Single substitutions in a minibinder against a Parcubacteria four-helix bundle protein

The starting design is a minibinder of 64 residues whose three helices lie against a helical surface of the target, a four-helix bundle protein from the Parcubacteria group. All structures and effects on binding described here come from computation, not from measurement.

Target sequence: MIKDVTDLHVYQRSMALILPMKRLVSLLPKNEYTMRDQCTKTMYRIPATIAEGWGKKHSEKEFKRFLEMALGSSDEIITHVRMVNICKFSRVKPETCDALIREYKIVSKELTNLIKKWKNFQ

Starting binder sequence: QINYFTEAQTEIIISYIRYYINQGYSKEKARAILSKRADSSDEEMKQEYKYAIKLLDKVYKEAQ

Folding the sequences together gives this model.
Amino acid sequence: MIKDVTDLHVYQRSMALILPMKRLVSLLPKNEYTMRDQCTKTMYRIPATIAEGWGKKHSEKEFKRFLEMALGSSDEIITHVRMVNICKFSRVKPETCDALIREYKIVSKELTNLIKKWKNFQ
Amino acid sequence: QINYFTEAQTEIIISYIRYYINQGYSKEKARAILSKRADSSDEEMKQEYKYAIKLLDKVYKEAQ
Repeated sequence: MIKDVTDLHVYQRSMALILPMKRLVSLLPKNEYTMRDQCTKTMYRIPATIAEGWGKKHSEKEFKRFLEMALGSSDEIITHVRMVNICKFSRVKPETCDALIREYKIVSKELTNLIKKWKNFQ
Repeated sequence: QINYFTEAQTEIIISYIRYYINQGYSKEKARAILSKRADSSDEEMKQEYKYAIKLLDKVYKEAQ
């Protein structure tokens, strides 16, 4: 039984990705302030949006709407990491970008599945 | 499965285990959760959860 947002698998995954993403951001040149800022804001937005939707879960429609917003942010951060990878920054390994992209694709899949399966609480 | 988890993937999997530690889960509870999820997952995710289970002892010990 899921009693708290911290029990949701996709929430757990999105929270666990914060530190790896912060490490990636720390390797970007400091003058790439826009790329650093967008990665940081988007990585925090994903679990925050899931949690906000959880607070509205008595409404199936509202919960799903927030999960769709989190899904959009998950797809967005995948593109951010792809942009990082294209730039070939000397401190950033392609395998790090690939691992993060893989994980956020899983977040997007988990959000999609949760949106499809969610029913009001009994 | 032949372990093809790169160093980067391993760090992410360790972050999962650290999330459980931060939630106050015992190692036994974390193992039970990961085992249940492995049992209900497709093959790709199952291998990731099994790898996480193999790392539990090390990560919990390092967190002490």

On the binder's first helix, Ile12 rests against target Pro20, Ala99, Leu100 and Glu103, while Ser15, Tyr16 and Tyr19 cover the area around target Gln12 and Ala16. The second helix brings Arg37 to target His9. On the third, Met45 touches target Ile106, Tyr49 hydrogen-bonds to target His9 and Arg13, and Glu44 and Glu48 form salt bridges with target Arg102. Each variant makes one substitution in the running best, initially this binder, and is compared with it.

Glu48 to Tyr is predicted to improve binding greatly. The glutamate pairs with target Arg102 but also lies near the negative charge of target Glu103. Tyrosine gives up that pairing, hydrogen-bonds to target Arg13 and Glu103, and lies against target Glu103 and Ile106. Replacing a repulsion with a neutral ring that can both pack and hydrogen-bond probably explains the gain. Elsewhere, binder Arg37 trades its hydrogen bond to target Gln12 for a salt bridge with target Glu110. This variant becomes the running best.

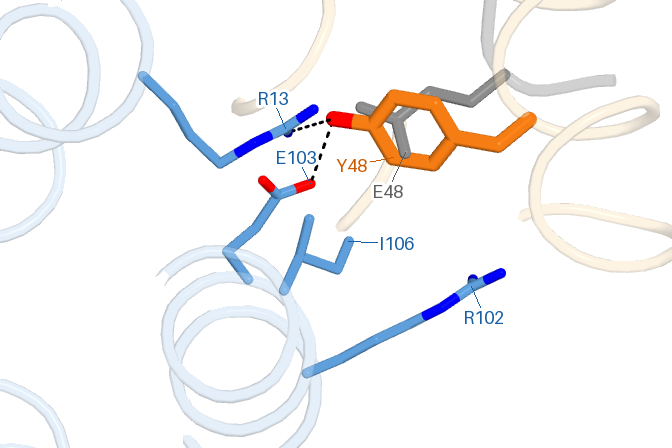
Glu48 to Tyr, with the old side chain in gray, the new one in orange, and target Arg13, Arg102, Glu103 and Ile106 in blue. Here and below, any dashes link polar atoms that lie close in one sampled model; the description keeps to bonds found in a majority of the models.

With Tyr49 to Leu, predicted affinity falls steeply. In the running best, this third-helix tyrosine leans on target His9 and hydrogen-bonds to target Arg13. Leucine keeps no stable contact with the target, presumably because it is shorter and has no polar tip. Tyr49 stays.

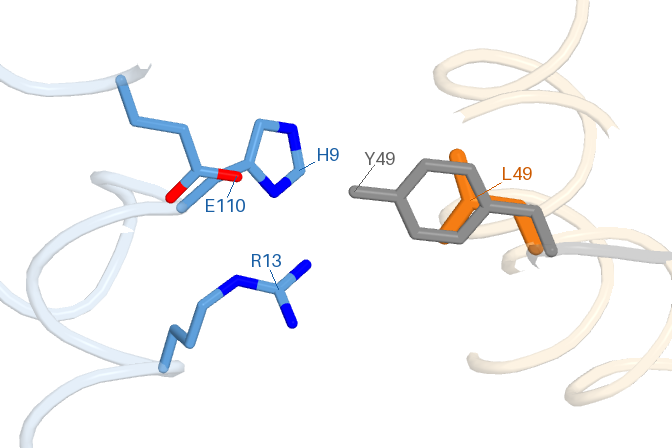
Tyr49 to Leu, with target His9, Arg13 and Glu110.

Arg37 to Phe, on the second helix, is predicted to be severely damaging. Arginine lies against target His9, hydrogen-bonds to it and pairs with target Glu110. Phenylalanine preserves only the packing against the histidine, which suggests that the polar interactions supply much of this position's value.

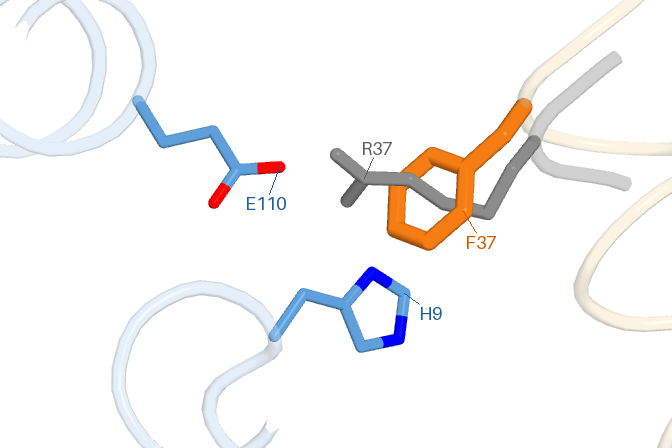
Arg37 to Phe, beside target His9 and Glu110.

Tyr49 to Gln comes out far behind in the prediction. Although glutamine can form hydrogen bonds, it holds neither target Arg13 nor target His9. New contacts appear elsewhere, but binder Arg37 and Tyr20 lose their hydrogen bonds to target His9 and Gln12, respectively. Polarity without the reach of the tyrosine ring seems insufficient.

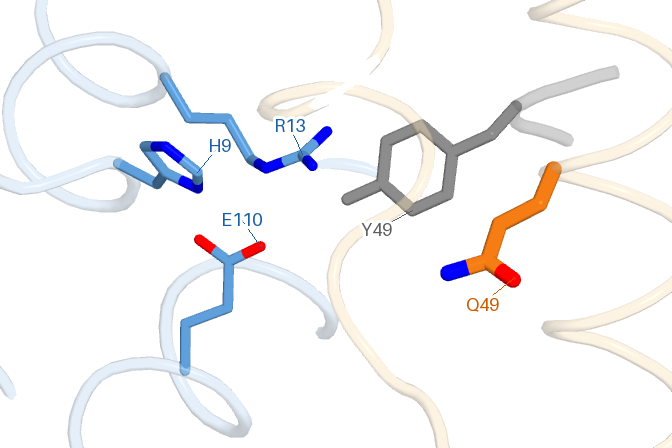
Tyr49 to Gln, with target His9, Arg13 and Glu110.

Changing Tyr19 to Asn is predicted to impair binding. From the first helix, the ring spans target Gln12, Met15 and Ala16, whereas the smaller asparagine reaches only the alanine. Binder Gln23 and Tyr25 gain hydrogen bonds near the start of the target chain, but these apparently do not make up for the lost coverage.

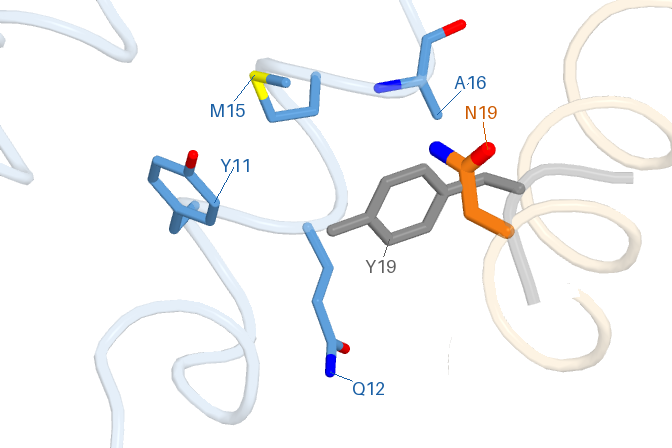
Tyr19 to Asn, alongside target Tyr11, Gln12, Met15 and Ala16.

Ile12 to Val is predicted to be tolerated, with essentially no change. Valine, one carbon smaller, still touches target Glu103 but withdraws from target Pro20, Ala99 and Leu100. The contacts do not explain why this costs so little. With no gain, the running best keeps isoleucine.

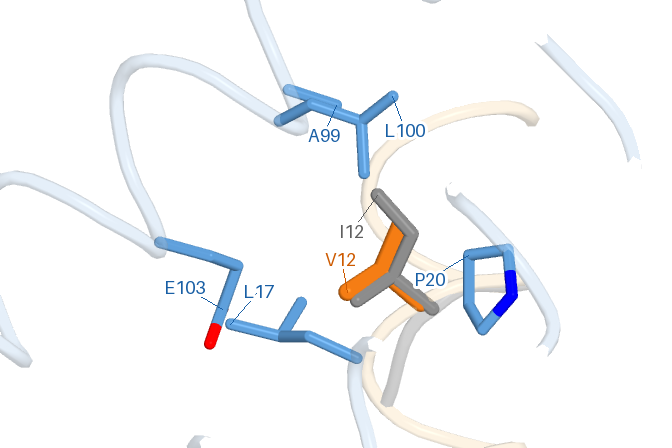
Ile12 to Val, among target Leu17, Pro20, Ala99, Leu100 and Glu103.

Phe5 to Asp, in the loop before the first helix, is predicted to diminish binding. Phenylalanine only grazes target Arg102, and aspartate, despite its complementary charge, forms no lasting contact with that arginine or any other target residue. So small a change at the interface leaves the cause unclear.

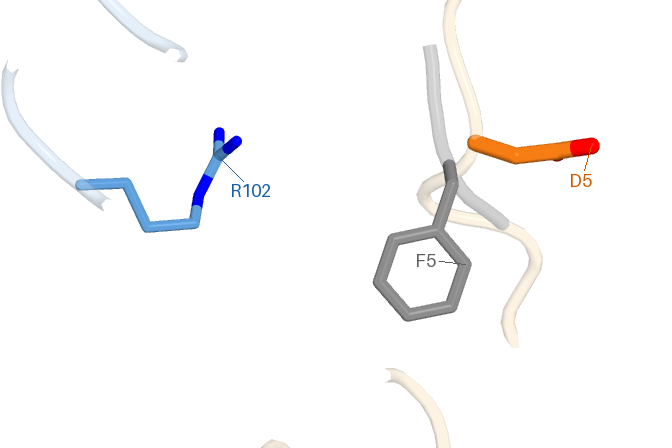
Phe5 to Asp, with target Arg102.

Glu44 to Arg leaves predicted affinity about level. The charge reversal removes a salt bridge with target Arg102 and puts a positive charge near target Lys109. Both changes look unfavorable, so these flexible charged groups may contribute little, perhaps because water screens them. The substitution is not carried forward.

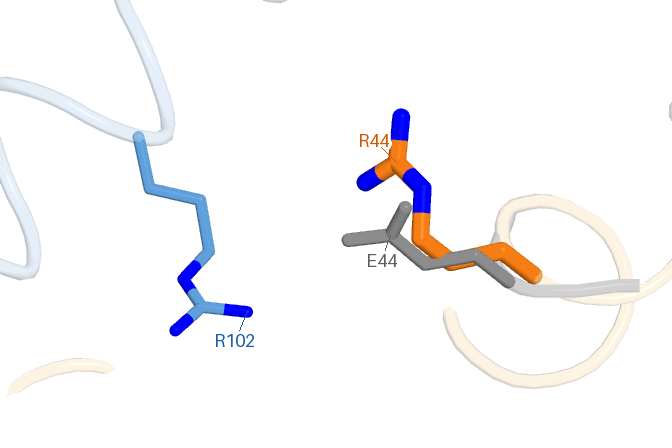
Glu44 to Arg, with target Arg102.

For Gln9 to Tyr, predicted affinity falls sharply. The first-helix glutamine sits against target Ala99, and tyrosine keeps that contact while adding a hydrogen bond to target Arg102. Nearby, binder Glu7 and Glu11 gain salt bridges, but binder Arg37 and Asp42 lose theirs with target Glu110 and Lys109. The bulky ring may shift the binder in favor of one end of the interface at the expense of the other.

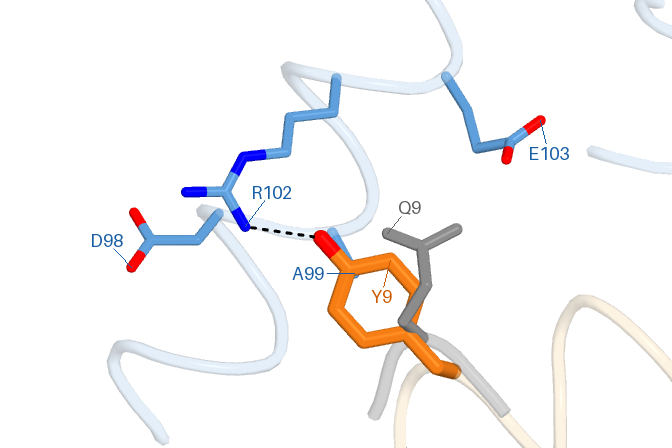
Gln9 to Tyr, near target Asp98, Ala99, Arg102 and Glu103.

Gln9 to Leu is also predicted to be strongly damaging. Leucine merely brushes target Ala99, Arg102 and Glu103, while binder Tyr19 loses touch with target Ala16 and binder Asp42 parts from target Lys109. A purely nonpolar side chain may be a poor match for this largely charged neighborhood.

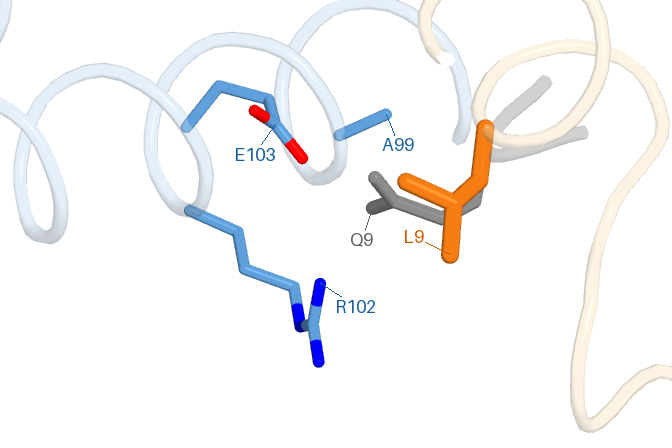
Gln9 to Leu, near target Ala99, Arg102 and Glu103.

The Tyr48 to Lys variant comes out far behind the running best in the prediction. Lysine forms a salt bridge with target Glu103, but the hydrogen bond to target Arg13 and the packing against target Ile106 disappear, as does the bridge from binder Arg37 to target Glu110. Matching one charge appears to be worth much less than the combined interactions of tyrosine.

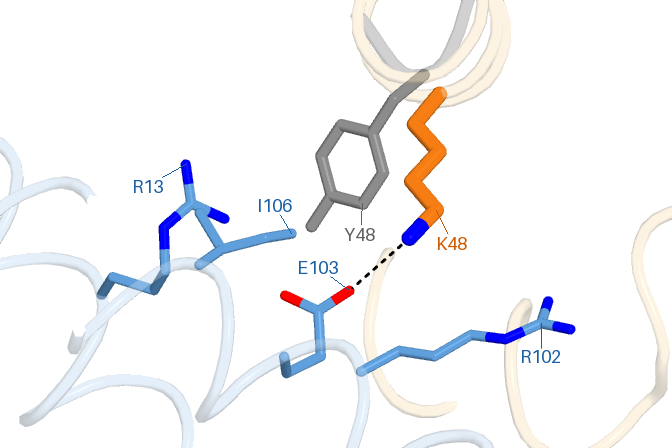
Tyr48 to Lys, with target Arg13, Arg102, Glu103 and Ile106.

Tyr48 to Phe is predicted to impair binding severely. Only the hydroxyl is removed, yet the hydrogen bonds to target Arg13 and Glu103 go with it, and the ring leaves target Glu103 and Ile106 to lie against the arginine. The hydroxyl therefore seems to matter both for its own bonds and for holding the ring in place. Tyr48 is retained.

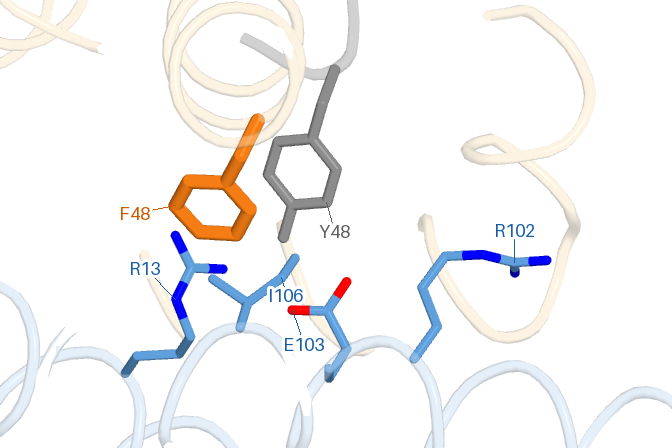
Tyr48 to Phe, with target Arg13, Arg102, Glu103 and Ile106.

With Tyr16 to Lys, predicted affinity falls by a wide margin. The tyrosine hydrogen-bonds to target His9 and fits against target His9, Arg13 and Ala16. The lysine variant cannot be placed reliably on the target, so its contacts are unknown. One possible cause is the positive charge introduced close to target Arg13.

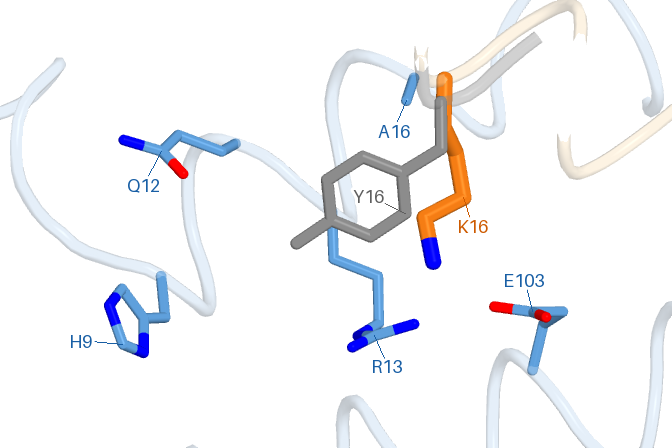
Tyr16 to Lys, with target His9, Gln12, Arg13, Ala16 and Glu103.

Ile12 to Met is predicted to be advantageous. Methionine meets the same target residues as isoleucine, namely Pro20, Ala99, Leu100 and Glu103, so its partners alone do not explain the gain. Its longer, unbranched chain may settle more comfortably into this mostly nonpolar patch. Binder Tyr20 also gains packing against target Gln12, although binder Arg37 now lies near the like charge of target Arg13. Met12 joins Tyr48 in the running best.

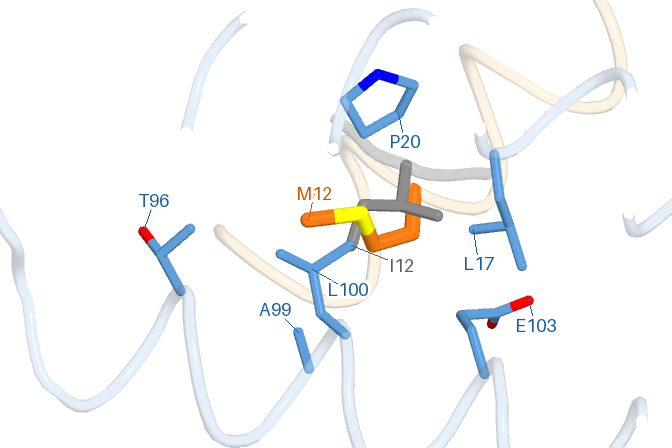
Ile12 to Met, among target Leu17, Pro20, Thr96, Ala99, Leu100 and Glu103.

Tyr49 to Glu is predicted to diminish binding greatly. Glutamate replaces the hydrogen bond to target Arg13 with a salt bridge, but neighboring binder Tyr48 loses its own hydrogen bond to that arginine. The new charge may disturb an arrangement in which the adjacent tyrosines share a partner.

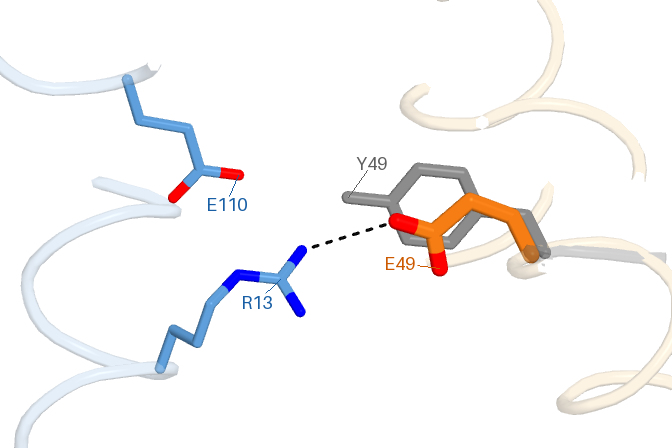
Tyr49 to Glu, beside target Arg13 and Glu110.

Thr6 to Ser comes out about even in the prediction. The loop threonine touches target Glu95 and hydrogen-bonds to it, while serine has no persistent contact despite keeping a hydroxyl. This interaction seems dispensable, but removing it brings no benefit, and Thr6 remains.

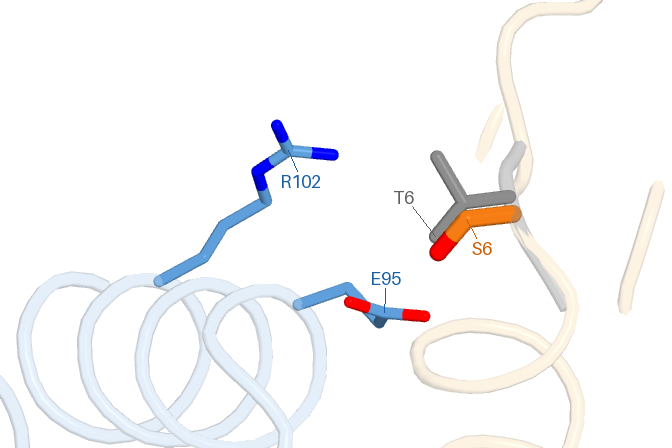
Thr6 to Ser, with target Glu95 and Arg102.

Tyr16 to Leu is predicted to boost binding. In the current running best, the tyrosine lies against target Gln12, Arg13 and Ala16 without a hydrogen bond, and leucine touches only the alanine. The reduced contact does not itself account for the improvement. A compact nonpolar side chain may fit better here and avoid holding an unpaired hydroxyl at the interface. Leu16 is carried forward with Met12 and Tyr48.

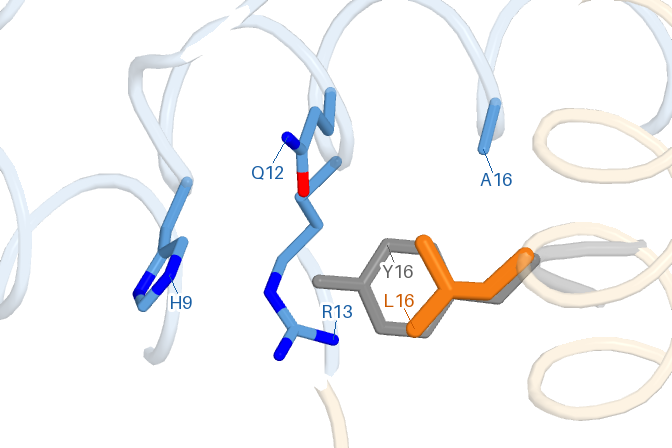
Tyr16 to Leu, alongside target His9, Gln12, Arg13 and Ala16.

Gln9 to Thr comes out behind in the prediction. Both side chains make only glancing contact with target Ala99 and Arg102, so the interface offers no clear explanation. Threonine branches close to the backbone and generally suits a helix less well than glutamine, though that would not explain the results for tyrosine and leucine here.

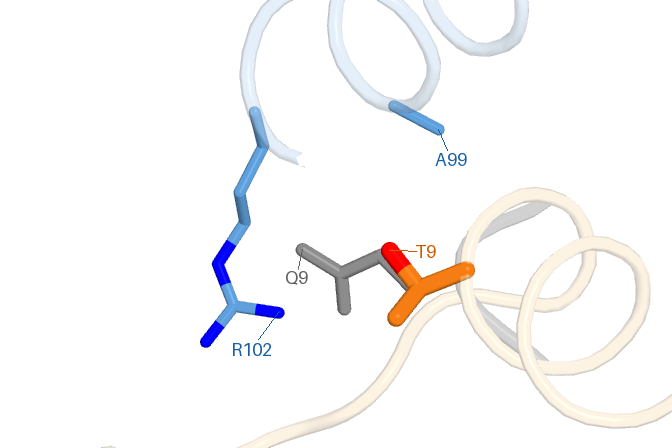
Gln9 to Thr, near target Ala99 and Arg102.

Met45 to Ile is predicted to be highly damaging. Methionine reaches from the third helix to target Ile106, whereas the shorter, branched isoleucine meets target Lys109 instead. Binder Tyr49 gains contact with target His9 and a hydrogen bond to target Glu110, but losing the nonpolar partner apparently outweighs these additions. Met45 is kept.

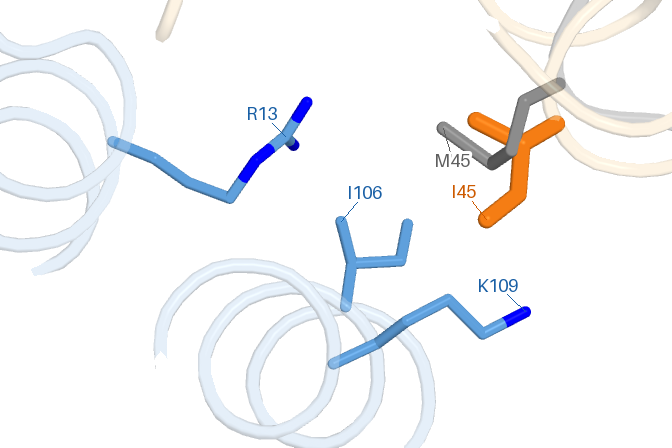
Met45 to Ile, with target Arg13, Ile106 and Lys109.

The best design overall combines Ile12 to Met, Tyr16 to Leu and Glu48 to Tyr. It comes out far ahead of the starting design in the prediction, and its interface is modelled with confidence.

Final binder sequence: QINYFTEAQTEMIISLIRYYINQGYSKEKARAILSKRADSSDEEMKQYYKYAIKLLDKVYKEAQ

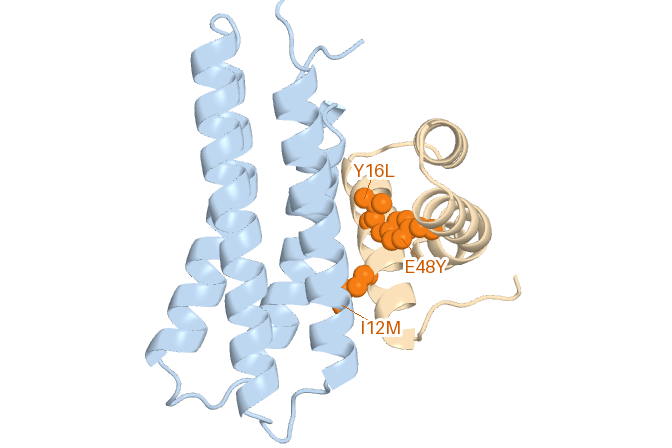
The final complex, with the target in pale blue, the binder in pale orange, and the side chains that differ from the start as orange spheres.

Against this target, the predictions favor tyrosines at binder positions 48 and 49, both hydrogen-bonded to target Arg13, with Tyr48 also engaging target Glu103 and Ile106. Beside them, they favor arginine at position 37 for its polar interactions with target His9 and Glu110. The nonpolar contacts appear to depend on shape: methionine at 12 against target Pro20, Ala99 and Leu100, methionine at 45 against target Ile106, leucine at 16 over target Ala16, and a broad tyrosine ring at 19 across target Gln12 and Met15. Glutamine is preferred at binder position 9 and phenylalanine at 5 despite their sparse contacts, while positions 6 and 44 tolerate the substitutions tried.

The predictions argue against lysine at binder positions 16 and 48 and glutamate at 48 and 49, even where a salt bridge forms. They also disfavor removing the hydroxyl at 48, shrinking the side chains at 19 and 49, replacing the arginine at 37 with a nonpolar ring, and putting a branched isoleucine at 45.